# Minibinder design review: methylated-DNA--[protein]-cysteine S-methyltransferase

The target was a bacterial methylated-DNA--[protein]-cysteine S-methyltransferase.

Target sequence: MAATPAGICLLRVGVAPGAEEFFRGRVPAPAFSGERVVSSGRHSLLCRTRDAVLDYLHHATPLPPIPVDTASGTPFQKEVWAALCQIPFGKTRTYSRIAAAIGRPQAARAVGHACGRNPVAIIIPCHRVIGAGGKPGGYTGGLHIKRRLLSLENPEQAPFPL

Starting minibinder: SLRLANELVGRVNALIDKAKALRPSPEVEDRLDRAGIDLAETLYDNPGYSAAEFKAEFRRALEAILAVVADLPGYDEVRRDVRRELAAL

A model of the two together, with the target as the first chain:
Amino acid sequence: MAATPAGICLLRVGVAPGAEEFFRGRVPAPAFSGERVVSSGRHSLLCRTRDAVLDYLHHATPLPPIPVDTASGTPFQKEVWAALCQIPFGKTRTYSRIAAAIGRPQAARAVGHACGRNPVAIIIPCHRVIGAGGKPGGYTGGLHIKRRLLSLENPEQAPFPL
Amino acid sequence: SLRLANELVGRVNALIDKAKALRPSPEVEDRLDRAGIDLAETLYDNPGYSAAEFKAEFRRALEAILAVVADLPGYDEVRRDVRRELAAL
């Protein structure tokens, strides 16, 4: 996890020790420690963000507002990521619905690619975007992570088989 | 304009969908998807492009699709449709 003065700019899931066991359902709560910290100048934001993400993973607590820095993205990518942030906890949207919402109804394929380029996993909720008819689409790090996150947010609804 | 960008992206993606309906290898699917993704990103990130510049990018996307399917058996209709689009420019 990394931050700039504008906010969290990098968050990757599945890189810490024990993350794979958690996302495959092999442990009941994350036993992994240490999201990667690359900016010490934002220590308090990084610590609060780490604690919020762990609480989300452990207890399905919706994240509080967390500032993000998406300056590394193209204008199109930023529009997609901003639209993803409007998907409520426990809800999903299709790629086509996101494309329509940003005024580019023919761009679902490009929206899917922009989702894969998301620099700040979980906080920008790209796991909440699915294919038509409930198909999983993709997820950086593997569909088992996406399925786990969706099940966490809505335990009464099985999202998709692997 | 956004309207022209949406039209050109839609026409390229319709050809890609037709090509993918023939169930090519994952590598061919990725190359086809790349052509559509590259066009969309280029046009949406460059709203100041003229109509001629949009059509040049559209031509480039069509040429990329044709190159992907040029030697694939069973793709004659897709190749014909792409060539028809190129001839109309």

All structures and outcomes here were computed, and none was measured experimentally.

## D45E

The D45E variant came out far behind the starting design, the initial baseline, in the prediction. On the binder's second helix, Asp45 had hydrogen-bonded to the target's Thr74 and to the backbone of its Phe76. With glutamate, the binder could not be placed reliably. The charge was unchanged, so the extra methylene may have overshot these partners.

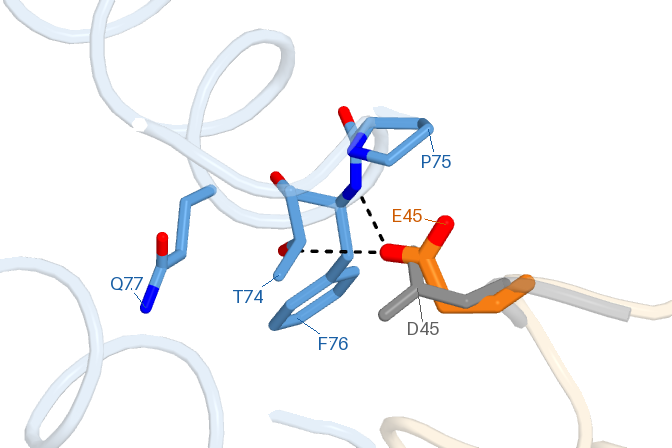
D45E is shown by target Thr74 and Phe76, with the old side chain gray, the new one orange and target residues blue. These views use one predicted model apiece and draw its polar contacts as dashes; the discussion ignores those that don't recur across predictions.

## N6L

N6L also fell far behind in the prediction. Asn6, on the binder's first helix, had hydrogen-bonded to the backbone of Gly103 in a target loop. Leucine is similar in size but its side chain cannot make that bond, which may explain why the modelled binding mode became uncertain.

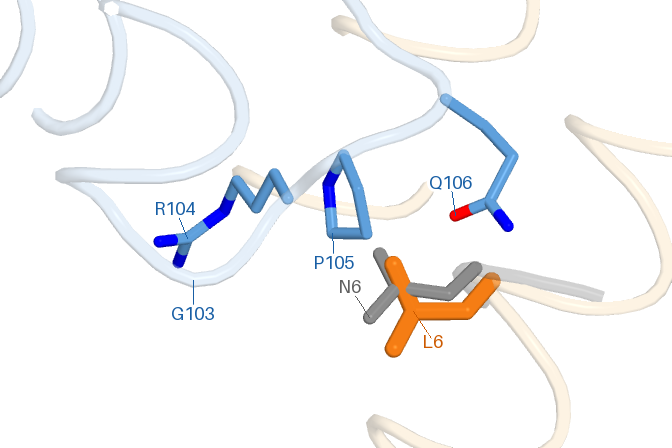
N6L is shown beside target residues Gly103 to Gln106.

## D17G and R34Y

Together, D17G and R34Y came out behind the baseline. Glycine removed the salt bridge between first-helix Asp17 and the target's Arg109, and binder Asn13 lost its hydrogen bond to that arginine. On the second helix, Tyr34 only grazed target His113, where Arg34 had made no lasting contact, and Ile37 gained contact with target Ala110. Weaker coordination of Arg109 and glycine's poor helix propensity were plausible costs, though neither mutation was tested alone.

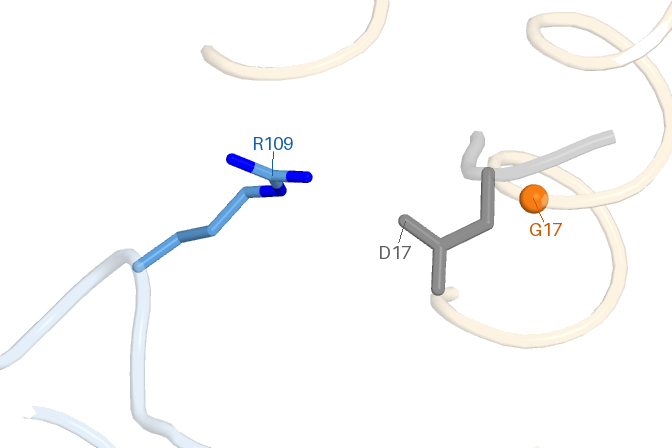
D17G is shown with target Arg109.

## Y44R

The prediction put Y44R far behind. The binder's Tyr44, on the second helix, had rested against the target's Phe76, Arg104 and Ala107, and the arginine variant found no dependable placement. An aromatic ring probably suited this patch better than a flexible side chain bringing positive charge close to Arg104.

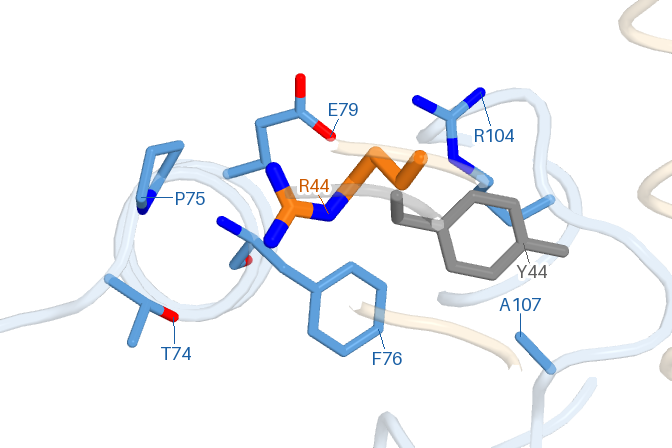
Y44R is shown among target residues including Phe76, Arg104 and Ala107.

## I37K and E41L

Combining I37K and E41L, both on the second helix, left the variant far behind. Lys37 lay against target Arg109 and His113, as isoleucine had. Leu41 traded glutamate's hydrogen bond to His113 for packing against target Phe76, Ala110 and His113, and binder Asp45 added packing against target Thr74. The lost bond, the positive charge beside Arg109, or both may have outweighed the added contact.

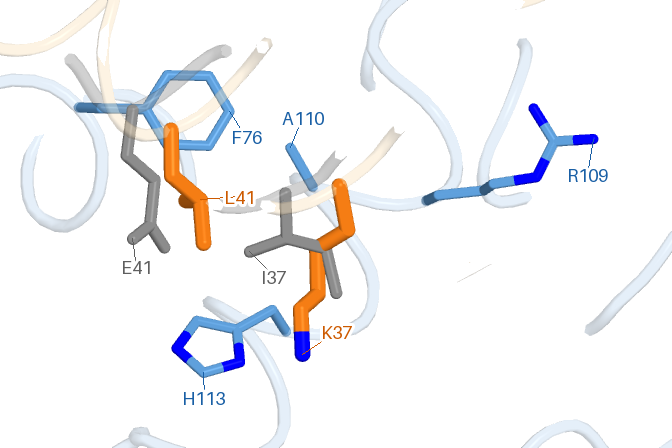
I37K and E41L are shown with target Phe76, Arg109, Ala110 and His113.

## N13T and D33F

The variant with N13T and D33F came out far behind in the prediction. From the first helix, Asn13 had hydrogen-bonded to the target's Gln106 backbone and to Arg109. From the second, Asp33 had lain against Arg109 and formed a salt bridge with it. The variant had no reliable modelled placement, perhaps because a shorter side chain and an uncharged ring deprived the arginine of polar partners on both helices at once.

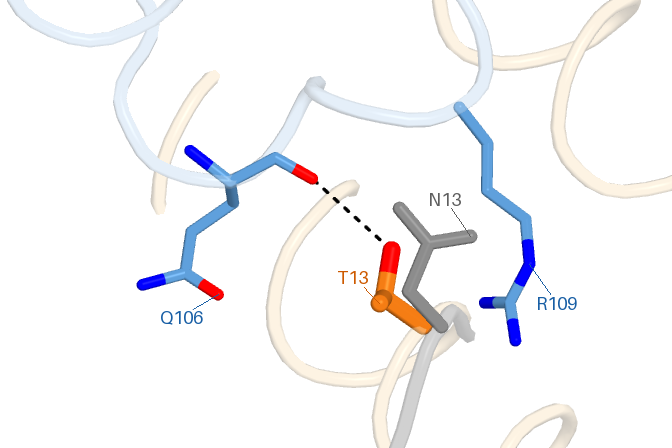
N13T is shown with target Gln106 and Arg109.

## V9Y and D17N

V9Y with D17N finished behind the baseline. On the first helix, Tyr9 kept valine's contact with target Gln106 and reached target Ala107, which binder Tyr44 no longer touched. Asn17 made a hydrogen bond to target Arg109 in place of the salt bridge. Competition between the tyrosines or the lost charge could have been responsible.

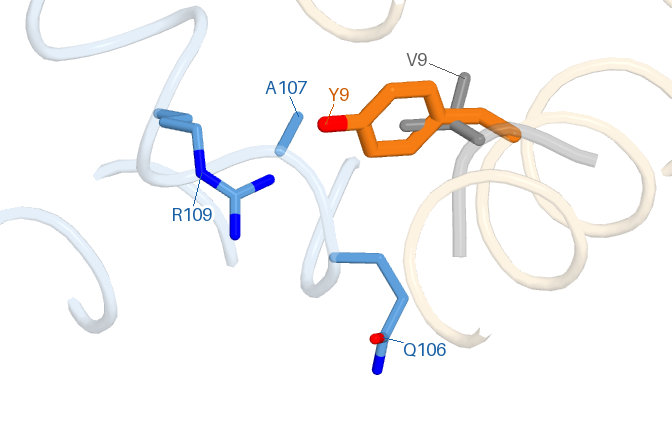
V9Y is shown with target Gln106, Ala107 and Arg109.

## I37Y

On its own, I37Y came out behind in the prediction. Tyrosine kept isoleucine's contacts with target Arg109 and His113 and added Ala110, but on the other helix binder Asn6 lost its bond to the target's Gly103 backbone. The larger ring may have shifted the whole binder slightly, so that a local gain cost a distant bond.

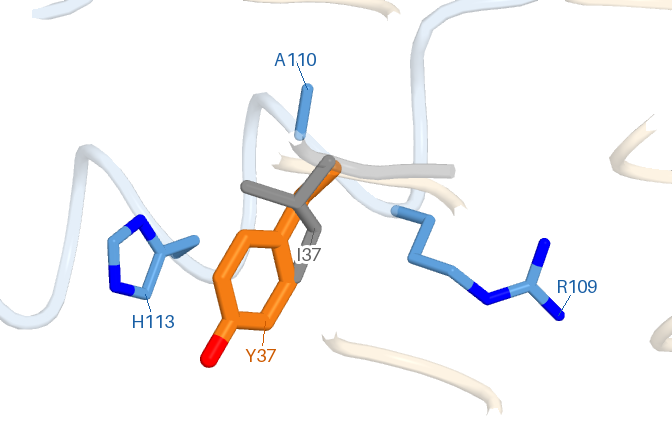
I37Y is shown with target Arg109, Ala110 and His113.

## N6S

The prediction placed N6S behind the baseline. Binder Ser6 merely brushed target Gln106 and did not reproduce asparagine's bond to the Gly103 backbone. Read alongside N6L, this suggested that the position needed both a polar group and enough length to reach the loop.

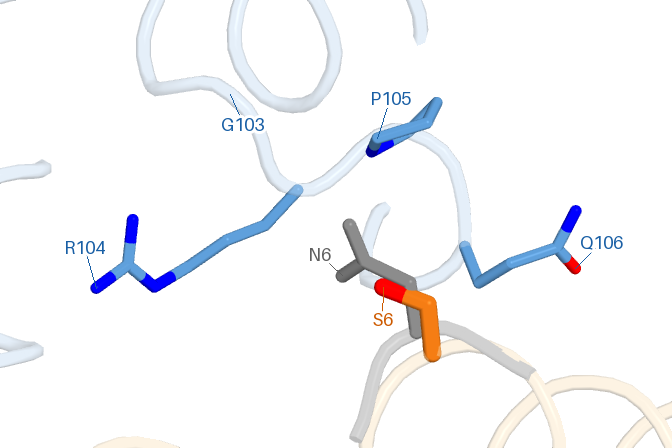
N6S is shown beside target residues Gly103 to Gln106.

## I16K and D45H

Paired, I16K and D45H fell far behind. First-helix Ile16 had leaned on target Arg109, while Asp45 had bonded to target Thr74 and the Phe76 backbone. The variant's position on the target was uncertain. Lysine could have repelled the arginine, and histidine could have been too bulky for aspartate's place, but their effects were not separated.

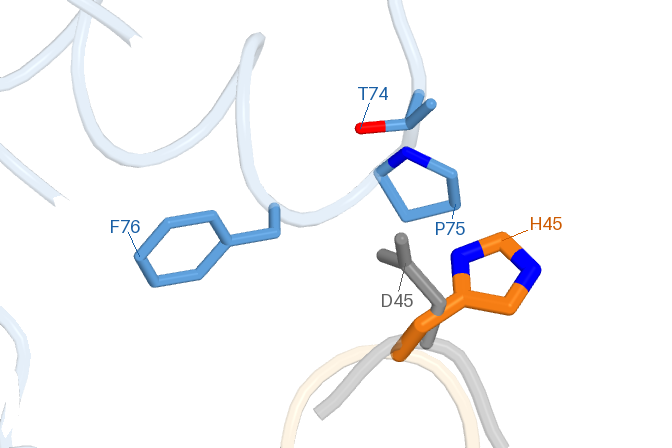
D45H is shown with target Thr74, Pro75 and Phe76.

## D33L and Y44H

D33L plus Y44H came out far behind in the prediction. Leu33 still touched target Arg109 but could not form aspartate's salt bridge. His44 stayed against target Phe76 and Arg104, lost Ala107, and gained packing and a hydrogen bond with target Glu79. Binder Ile37 and Asp45 picked up target Ala110 and Pro75, respectively, while Asp45 lost its bond to Thr74. The new contacts apparently did not compensate for those given up.

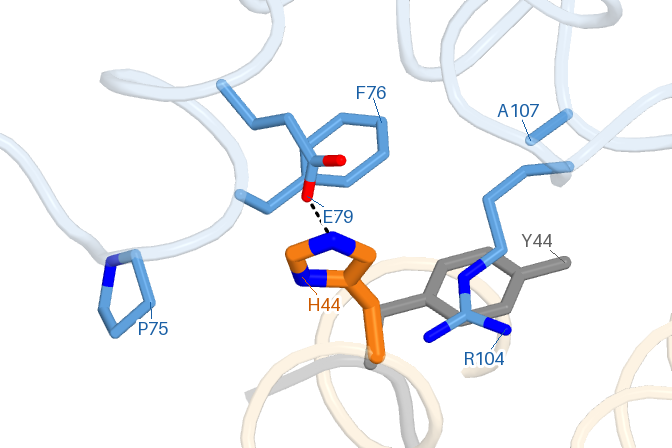
Y44H is shown with target Phe76, Glu79, Arg104 and Ala107.

## G36E

G36E came out ahead in the prediction and became the new baseline. Gly36, on the second helix, had made no stable contact with the target. Glutamate lay along target Arg109, formed a salt bridge with it and hydrogen-bonded to its backbone. Binder Val9 also gained contact with target Ala107, and Asn13 added a hydrogen bond to target Gln106. The gain probably came from giving the arginine another acidic partner without displacing the others, and replacing glycine may also have steadied the helix.

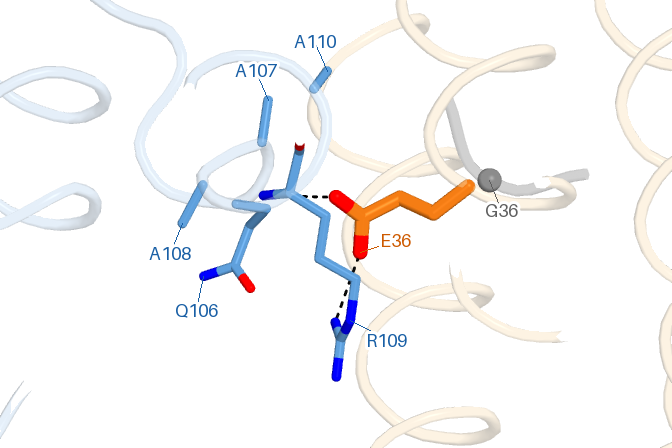
G36E is shown with target residues Gln106 to Ala110, including Arg109.

## A40I

Against the new baseline, A40I landed far behind. Second-helix Ala40 had only lightly touched target Ala107 and Ala110. Isoleucine pressed against both and against Phe76, and binder Asp45 gained contact with target Pro75. However, binder Val9 lost Ala107, and Asn13 lost hydrogen bonds to target Gln106 and Arg109. The branched side chain may have acted as a wedge where alanine allowed a close approach.

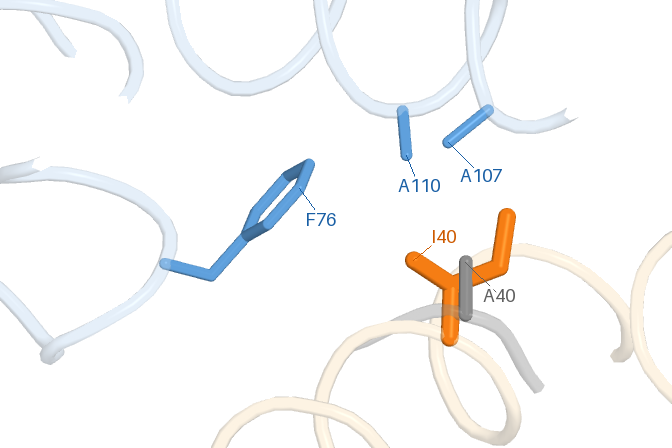
A40I is shown with target Phe76, Ala107 and Ala110.

## E36D and Y44F

Two conservative mutations, E36D and Y44F, together came out behind. Asp36 kept the salt bridge and packing with target Arg109 but missed its backbone, while Phe44 touched the same residues as tyrosine. Binder Ile37 gained target Ala110, but the Val9 and Asn13 contacts that had arrived with G36E disappeared. This pointed toward the shorter acid, although a role for tyrosine's hydroxyl could not be excluded.

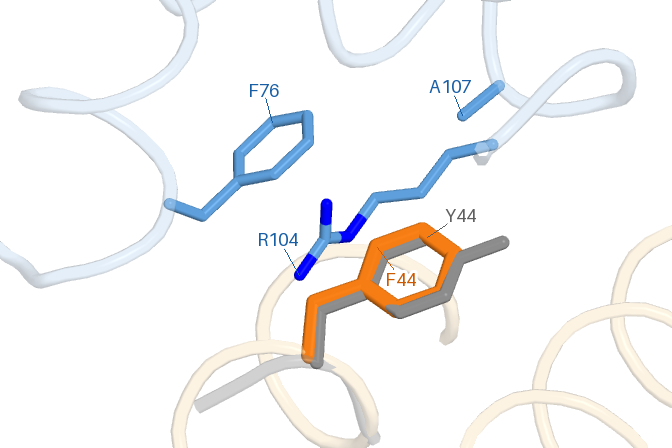
Y44F is shown with target Phe76, Arg104 and Ala107.

## E36N and I37V

The prediction left E36N with I37V far behind. Asn36 still touched target Arg109, but without the salt bridge or backbone bond. Val37 retained isoleucine's contacts and added target Ala110. Binder Val9 lost target Ala107, and binder Arg34 lost a hydrogen bond that it made to target His113 in the baseline. The result was consistent with a need for negative charge at position 36, though valine may have contributed.

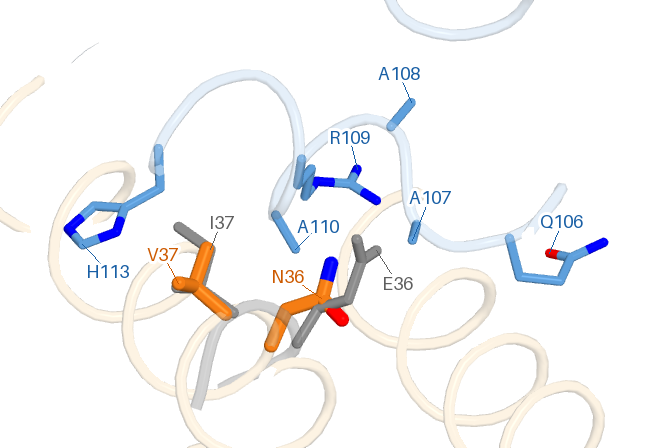
I37V and E36N are shown with target residues including Arg109, Ala110 and His113.

## I16V and D45N

I16V with D45N came out ahead in the prediction, and both were carried forward. Val16 only skimmed target Arg109, where isoleucine had made fuller contact. Asn45 kept the bond to the target's Phe76 backbone but not the one to Thr74, and binder Asn13 lost its hydrogen bonds to target Gln106 and Arg109. These losses did not explain the improvement, and neither mutation could be credited alone.

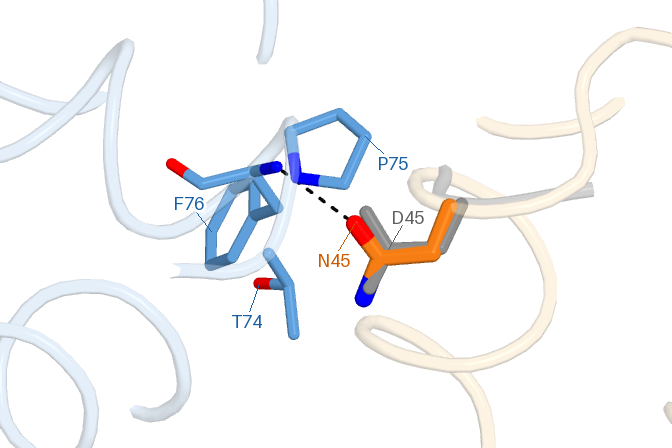
D45N is shown with target Thr74, Pro75 and Phe76.

## The resulting design

The best design carried I16V, G36E and D45N. It came out far ahead of the starting design in the prediction, with a confidently modelled interface.

Final minibinder: SLRLANELVGRVNALVDKAKALRPSPEVEDRLDRAEIDLAETLYNNPGYSAAEFKAEFRRALEAILAVVADLPGYDEVRRDVRRELAAL

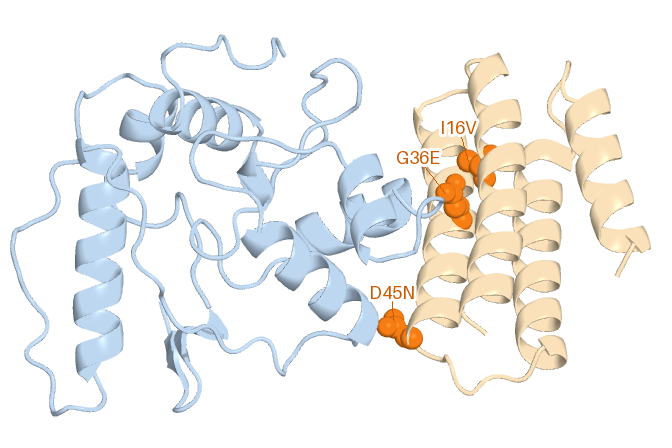
The final complex is shown with the target pale blue, the binder pale orange and side chains that differ from the start as orange spheres.

## What the target wanted from a binder

The predictions favored acidic side chains around the target's Arg109, supplied by binder Asp17, Asp33 and Glu36. The evidence was clearest for Glu36, since the other two were changed only in paired mutations. They also favored side chains sized to reach the target's backbone: Asn6 for Gly103, and asparagine or aspartate at position 45 for Phe76.

Binder Tyr44 supplied the preferred aromatic surface against target Phe76, Arg104 and Ala107. Isoleucine at binder position 37 and a hydrogen-bonding glutamate at 41 suited target His113, while binder Leu2 and Val9 lay against target Arg104 and Gln106, respectively. Binder Asn13's hydrogen bonds were absent from the best design and so appeared dispensable.

The predictions argued against extra bulk at binder positions 37, 40 and 45, and against arginine at 44. Variants that removed acids or added lysine near target Arg109 also fell behind, though always with a second mutation present. Added packing repeatedly failed to pay off when existing polar bonds were lost along with it.